Engineer: The site features a loop isoleucine that the binder approaches with two of its CDRs. The target is a Macro domain-containing protein from Parabasalia, and the binder is a nanobody.

Target: MLSIVEEDITEAKEKYIVHQCNCITKYAKGLAKQIFDKFPYSNVYKNRERYSANIPGAIIVCGNGTDQRYVINLIGQFSAGKPTKSDTIENREGYFQSCLSEIAKIDNLESIAFPYRIGCGLAGGNWESYEKMLRNFAEEVKVPVVLYKFEEKK

Starting nanobody: QVQLVESGGGLAQAGGSLRLSCAASGRPISLFPTAWFRQPPGKEREFVAAGSRVDGRTYYADSVKGRFTISRDNAKNTVYLQMNSLKPEDTAVYYCAALIVIYGGREISKVYWGQGTQVTVSS

In silico complex, binder last:
Amino acid sequence: MLSIVEEDITEAKEKYIVHQCNCITKYAKGLAKQIFDKFPYSNVYKNRERYSANIPGAIIVCGNGTDQRYVINLIGQFSAGKPTKSDTIENREGYFQSCLSEIAKIDNLESIAFPYRIGCGLAGGNWESYEKMLRNFAEEVKVPVVLYKFEEKK
Amino acid sequence: QVQLVESGGGLAQAGGSLRLSCAASGRPISLFPTAWFRQPPGKEREFVAAGSRVDGRTYYADSVKGRFTISRDNAKNTVYLQMNSLKPEDTAVYYCAALIVIYGGREISKVYWGQGTQVTVSS
């Protein structure tokens, strides 16, 4: 079931923490920086080869579920920032759906935390579309899916 | 633990077609997201196309959308890039890539690259 809590996702109770990443930058900003600072083993940006990019639509799961909690790097955009001609809103919605499908294939999947409005802040996605994909995902996987709404700017 | 070998490059005239193949060995490509990248002369490697392993969705850079088609044949362990309506700007070394996702305490997943195949499009 899909639910919302008003708490800091870096303190999430769920087994998996998800956040959206791009394919090309080497330095995190915003939520990604907070995730990587707290969970350094999840920092997929620092180990990127020059001119290499992660594959859009893929996920990278980090951690071991015990002393390193699971972090899912959701590769939902090619470049940083708002959509462009080379990284359109339609492509990003497709990437996000593919990423959710990858998460659904995780063996022994358990409870999952997503940031509220994932992909829709600086990345410029349409929350109505993303929320619909998340609702469908939550019905498919049948484990708790929790949106974390953290407020400083509320 | 995955080897990727591209083939099918060569010379083409503008407006022509080529089909690139990326044969994988070591592990089934059905386990991985796959993509095509290219490196034009004197430029950085850039994204061309990607395919989801789970839902069949495909993604394209705007510069190739409508002209290029990524596909795969899991039984042959091969990824394809059909390139139609070729332009001189498509001249580049084309690379196949696979993302190996590792669970269970290993660090970061790796992108595996082929050696590349040259595509040259003359006007």
């Amino acid at each position: 079931m899909l639910s919302i809590v008003e708490e800091d996702i870096t303190e999430a109770k769920e087994k998996y923490i998800v956040h959206q990443c791009n394919c090309i930058t080497k330095y995190a900003k915003g939520l990604a920086k907070q995730i990587f600072d707290k969970f350094p083993y999840s920092n997929v940006y620092k180990n990127r080869e020059r001119y290499s990019a992660n594959i859009p639509g893929a996920i990278i799961v980090c951690g071991n579920g015990t002393d390193q909690r699971y972090v899912i790097n959701l590769i939902g955009q090619f470049s940083a920032g708002k959509p462009t001609k080379s990284d359109t809103i339609e492509n990003r919605e497709g990437y996000f759906q593919s990423c959710l499908s990858e998460i659904a294939k995780i063996d022994n999947l358990e409870s999952i935390a997503f940031p509220y409005r994932i992909g829709c802040g600086l990345a410029g996605g349409n929350w109505e579309s993303y929320e619909k994909m998340l609702r469908n995902f939550a019905e498919e996987v049948k484990v708790p899916v929790v949106l974390y709404k953290f407020e400083e700017k509320k | 633990q995955v080897q990727l070998v591209e083939s099918g490059g060569g010379l083409a005239q503008a407006g022509g077609s080529l089909r690139l193949s990326c044969a994988a060995s070591g592990r089934p490509i059905s386990l991985f997201p796959t993509a095509w990248f290219r490196q034009p002369p004197g430029k950085e490697r850039e994204f061309v196309a990607a395919g989801s392993r789970v839902d069949g969705r495909t993604y394209y850079a705007d510069s190739v959308k409508g002209r290029f088609t990524i596909s795969r044949d899991n039984a042959k362990n091969t990824v394809y890039l059909q390139m139609n309506s070729l332009k001189p700007e498509d001249t580049a070394v084309y690379y196949c890539a696979a993302l190996i996702v590792i669970y269970g305490g290993r660090e970061i997943s790796k992108v595996y690259w082929g050696q590349g195949t040259q595509v040259t499009v003359s006007s």

Analyst: That is target Ile55, numbering each chain sequentially rather than by an antibody scheme. Every structure and outcome here is computed, with nothing measured in a lab. Each mutant is compared with the baseline, the best design so far.

Engineer: Binder Ile102, in CDR3, has no stable target contact. If Ile102Tyr were built, would it beat the baseline?

Analyst: Probably not; it is predicted to fall short. No reliable pose emerges, so contacts cannot explain why.

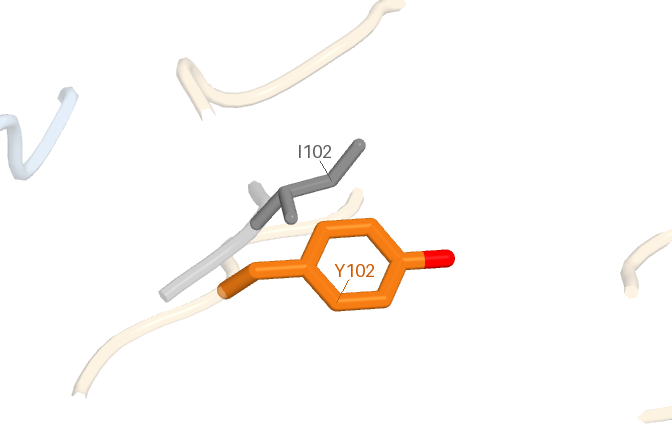
Ile102Tyr, with the old side chain gray and the new orange; target residues, blue in close-ups, are too distant to appear. Only one of the repeated predictions is pictured each time, with dashes for its possible hydrogen bonds; the text follows the consensus of the predictions, so the two can differ.

Engineer: CDR3's Tyr103 rests against target Val61. Does Tyr103Thr improve binding?

Analyst: Yes, by prediction, and it becomes the baseline. Threonine makes no lasting contact here, leaving the gain unexplained.

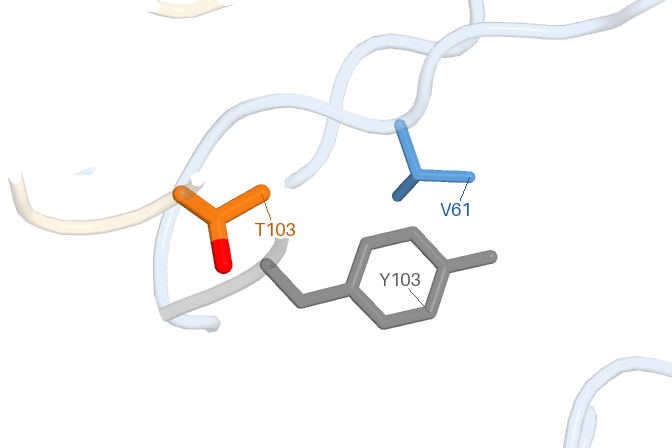
Tyr103Thr near target Val61, with the old binder overlaid on the new pose.

Engineer: CDR3's Lys110 has no regular target partner. Would you expect Lys110Gln to help engagement?

Analyst: No, it should greatly hinder this baseline. The substitution removes a positive charge, but without a dependable pose the cause is unclear.

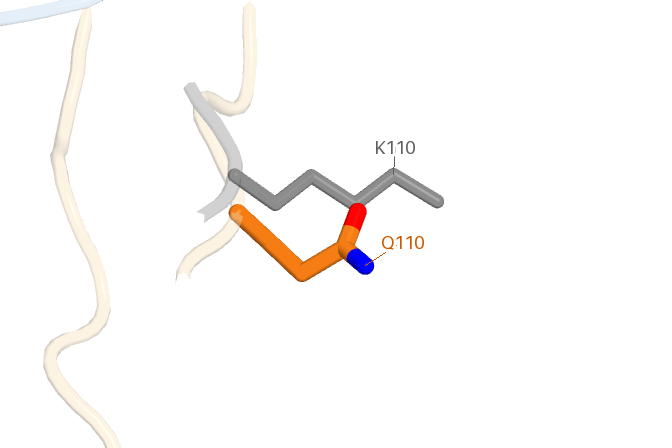
Lys110Gln overlaid on the earlier pose, with no target residue near enough to draw.

Engineer: CDR3's Ile108 lies against target Val44 and Cys62. Would an Ile108Met mutant outdo the baseline?

Analyst: Probably not; predicted binding is worse. Methionine only grazes target Tyr41, and binder Asp55 loses its packing against target Ser98. Branched isoleucine may fit this nonpolar patch better than a flexible chain.

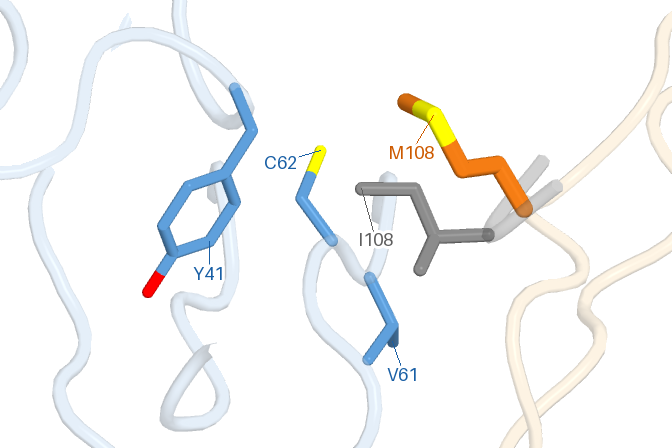
Ile108Met with target Tyr41, Val61 and Cys62, the old binder overlaid on the new pose.

Engineer: CDR2's Arg57 leans on target Gln97, while CDR3's Ala98 and Val101 brush target Ile55 and Ile59, respectively. Do Arg57His, Ala98Leu and Val101Met together improve binding?

Analyst: No, they make predicted binding far worse, with no trustworthy pose. Leucine might overcrowd alanine's space, but no single substitution can be blamed.

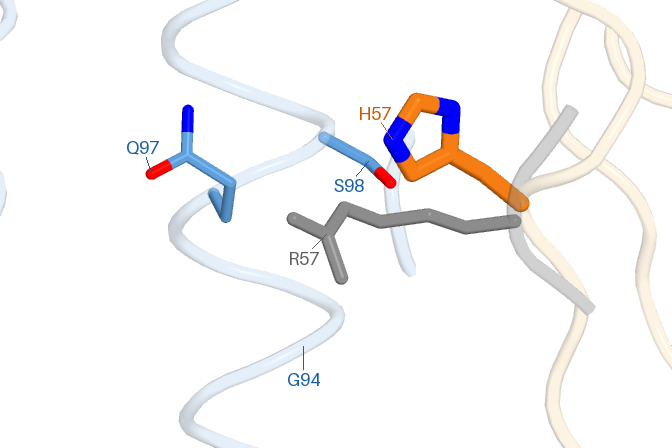
Arg57His overlaid on the earlier pose, with target Gly94, Gln97 and Ser98.

Engineer: CDR1's Pro33 contacts target Ile55 and Ala58, while CDR3's Gly104 has no consistent partner. Should Pro33Ala with Gly104Arg help engagement?

Analyst: Yes, it should, and both carry forward. Ala33 keeps the Ile55 contact, and Arg104 finds no stable partner. Binder Val101 now packs against target Ile59, while binder Ile102 and Gly105 form backbone hydrogen bonds with target Val61 and Gly63. CDR3 may be settling along the target strand, though either substitution could be responsible.

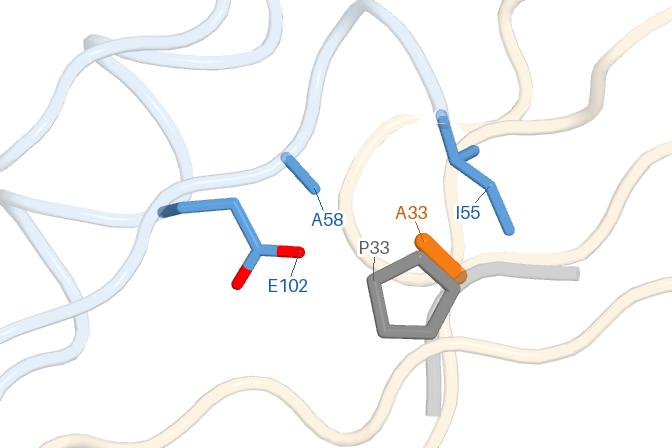
Pro33Ala with target Ile55, Ala58 and Glu102.

Engineer: CDR2's Arg53 forms a salt bridge with target Glu102. In CDR3, Lys110 lacks a firm contact and Val111 meets target Ser52. Would a mutant with Arg53Asp, Lys110Trp and Val111Asn beat the baseline?

Analyst: Probably not; it is predicted to fall far short, and its placement is uncertain. Aspartate plausibly repels Glu102, although the other substitutions may contribute.

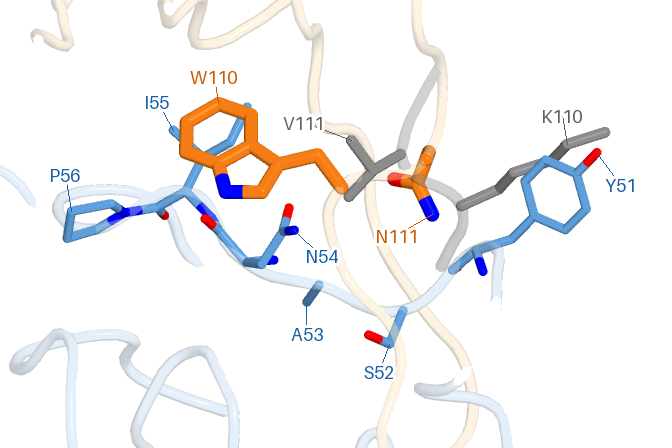
Val111Asn and Lys110Trp overlaid on the earlier pose, with target Tyr51 through Pro56.

Engineer: CDR1's Thr34 just brushes target Ile55. Does Thr34Met improve binding?

Analyst: No, modelled binding is much worse. Methionine also only brushes Ile55, and CDR3 loses its backbone bonds to target Val61 and Gly63. In this baseline, the extra bulk may disturb CDR3 indirectly.

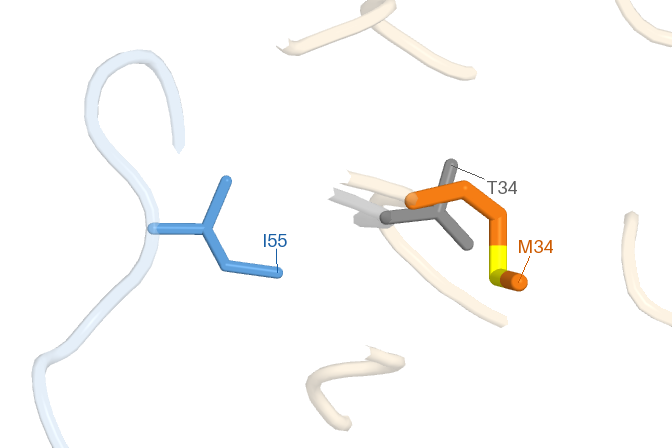
Thr34Met beside target Ile55.

Engineer: Like Thr34, CDR3's Ala97 grazes target Ile55, while Ser109 in the same loop sits against target Ile60. Would you expect Thr34Ser, Ala97Arg and Ser109Leu to help?

Analyst: No, they should hinder engagement severely. No credible pose results. Arginine may be hard to accommodate at the base of CDR3, but its effect is not isolated.

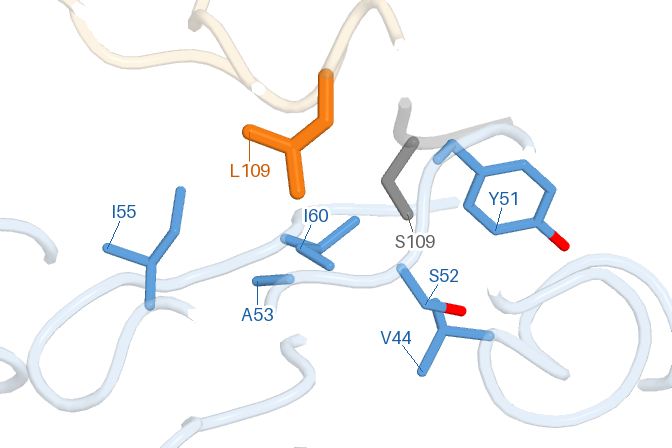
Ser109Leu with target residues including Val44, Ile55 and Ile60.

Engineer: Starting from those same contacts at Thr34 and Ser109, would Thr34Val with Ser109Arg surpass the baseline?

Analyst: Probably not; the prediction is far worse, with no settled pose. Both mutants that enlarge Ser109 fare badly, suggesting limited room, but both also alter Thr34.

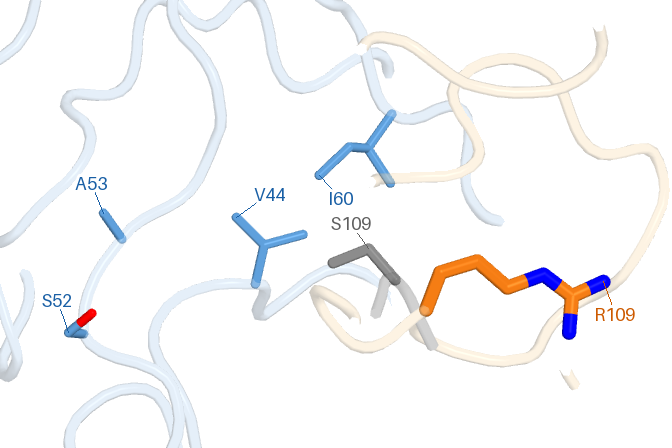
Ser109Arg with target Val44, Ser52, Ala53 and Ile60.

Engineer: CDR3's Leu99 presses against target Ile55. Does Leu99Gln improve binding?

Analyst: Yes, in the prediction, and it joins the baseline. Glutamine packs against target Asn54 and Ile55, hydrogen bonding to Asn54 and the Ile55 backbone. Binder Asp55 gains packing and a hydrogen bond with target Ser101, although binder Gly105 loses its bond to Gly63. The amide likely satisfies polar groups in this loop that leucine cannot.

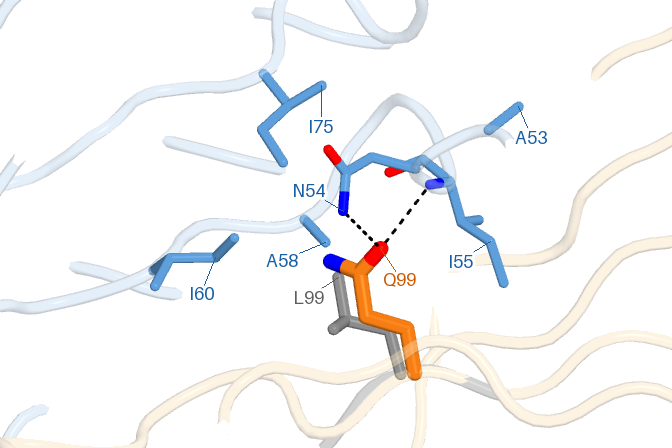
Leu99Gln with target residues including Asn54, Ile55 and Ile60.

Engineer: Binder Thr34 still skims target Ile55, Thr103 now hydrogen bonds to the target Val61 backbone, and Lys110 has no steady partner. Should Thr34Met, Thr103Tyr and Lys110Gln together help engagement?

Analyst: Yes, they should, and all are kept. Met34 remains marginal against Ile55. Tyr103 pairs backbone to backbone with Val61 and rests on target Cys62. Gln110 packs against target Val44 and hydrogen bonds to its backbone and to target Asn54.

Thr34Met and Lys110Gln were each strongly unfavorable alone in earlier baselines, and Thr103Tyr undoes an earlier gain. Perhaps Gln99 or the combination itself arranges CDR3 to allow these contacts; none can take sole credit.

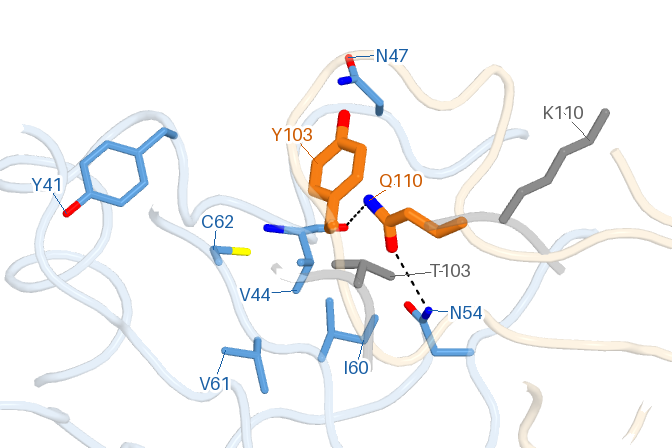
Thr103Tyr and Lys110Gln with target residues including Val44, Asn54, Val61 and Cys62.

Engineer: In CDR2, Arg53 pairs with target Glu102, and Tyr59 lies across target Gly94, Tyr95 and Ser98, hydrogen bonding to Ser98 and the Gly94 backbone. CDR3's Val101 shares a backbone bond with target Val61. Would a mutant with Arg53Ser, Tyr59Thr and Val101Gly beat the baseline?

Analyst: Probably not; it is expected to fall far short, and no reliable pose is found. The shorter side chains likely forfeit the salt bridge and helix packing, while glycine may loosen CDR3. Their shares cannot be separated.

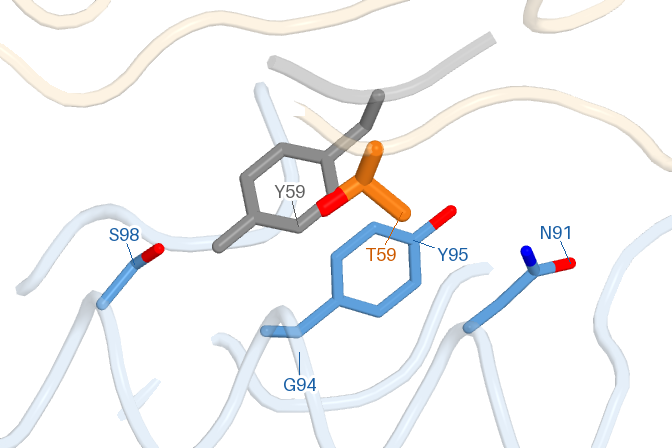
Tyr59Thr with target Asn91, Gly94, Tyr95 and Ser98.

Engineer: The binder's Ser52, in CDR2, lightly touches target Ser98. Does Ser52Arg improve binding?

Analyst: No, computed binding is far worse, with no convincing pose. A long, charged side chain probably lacks room beside the target helix.

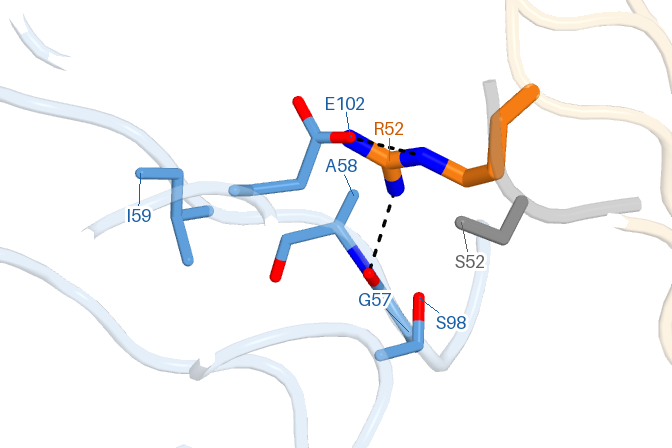
Ser52Arg with target residues including Ala58, Ser98 and Glu102.

Engineer: Binder Val101 holds target Val61 through its backbone. Would you expect Val101Leu to help?

Analyst: No, predicted engagement seems unaffected, so valine stays. Leucine keeps that bond and adds packing against target Ile59, which suggests the backbone pairing matters more than the extra contact.

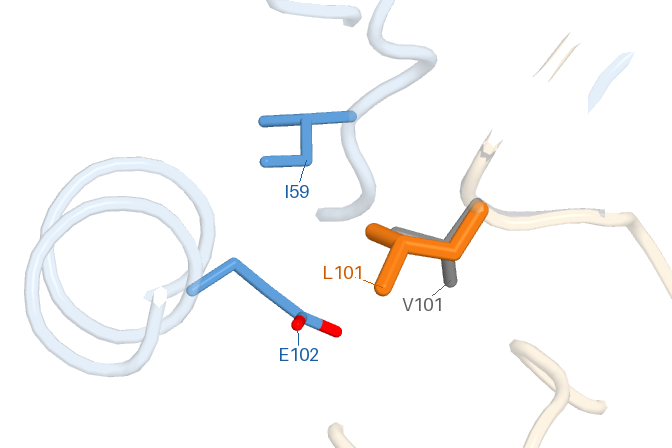
Val101Leu with target Ile59 and Glu102.

Engineer: Which design comes out best overall?

Analyst: The one carrying Pro33Ala, Thr34Met, Leu99Gln, Gly104Arg and Lys110Gln, with Tyr103 restored. It is predicted to bind far better than the start, with a confidently modelled interface.

Final nanobody: QVQLVESGGGLAQAGGSLRLSCAASGRPISLFAMAWFRQPPGKEREFVAAGSRVDGRTYYADSVKGRFTISRDNAKNTVYLQMNSLKPEDTAVYYCAAQIVIYRGREISQVYWGQGTQVTVSS

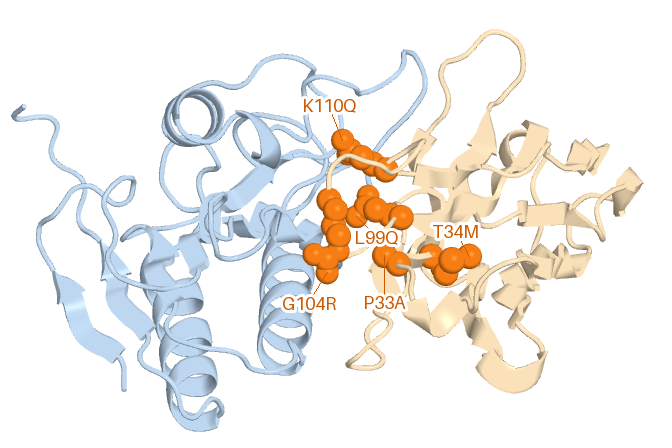
The final complex, with the target pale blue, the binder pale orange and side chains that differ from the start as orange spheres.

Engineer: What does this target want from a binder?

Analyst: Around target Ile55, the predictions favor small side chains at binder positions 33 and 35, with glutamines at 99 and 110 bonding to target Asn54 and nearby backbone. Framework aromatics extend this surface: binder Phe37 and Phe47 meet target Phe78, and Trp113 meets target Ser52.

Along the target helix, they favor CDR2's positive Arg53 opposite Glu102, nonpolar Val54 for packing, and Asp55 and aromatic Tyr59 for hydrogen bonds. At target Val61, they favor backbone pairing from binder positions 101 and 103, with either valine or leucine at 101.

They disfavor arginine at binder position 52 and, in the baselines tested, tyrosine at 102 and methionine at 108. Shortening Arg53 or Tyr59 and enlarging Ala97, Ala98 or Ser109 also look risky, though only combined mutants support that. At 34, 103 and 110, the predicted preference depends on the rest of the binder, so those positions are best judged together.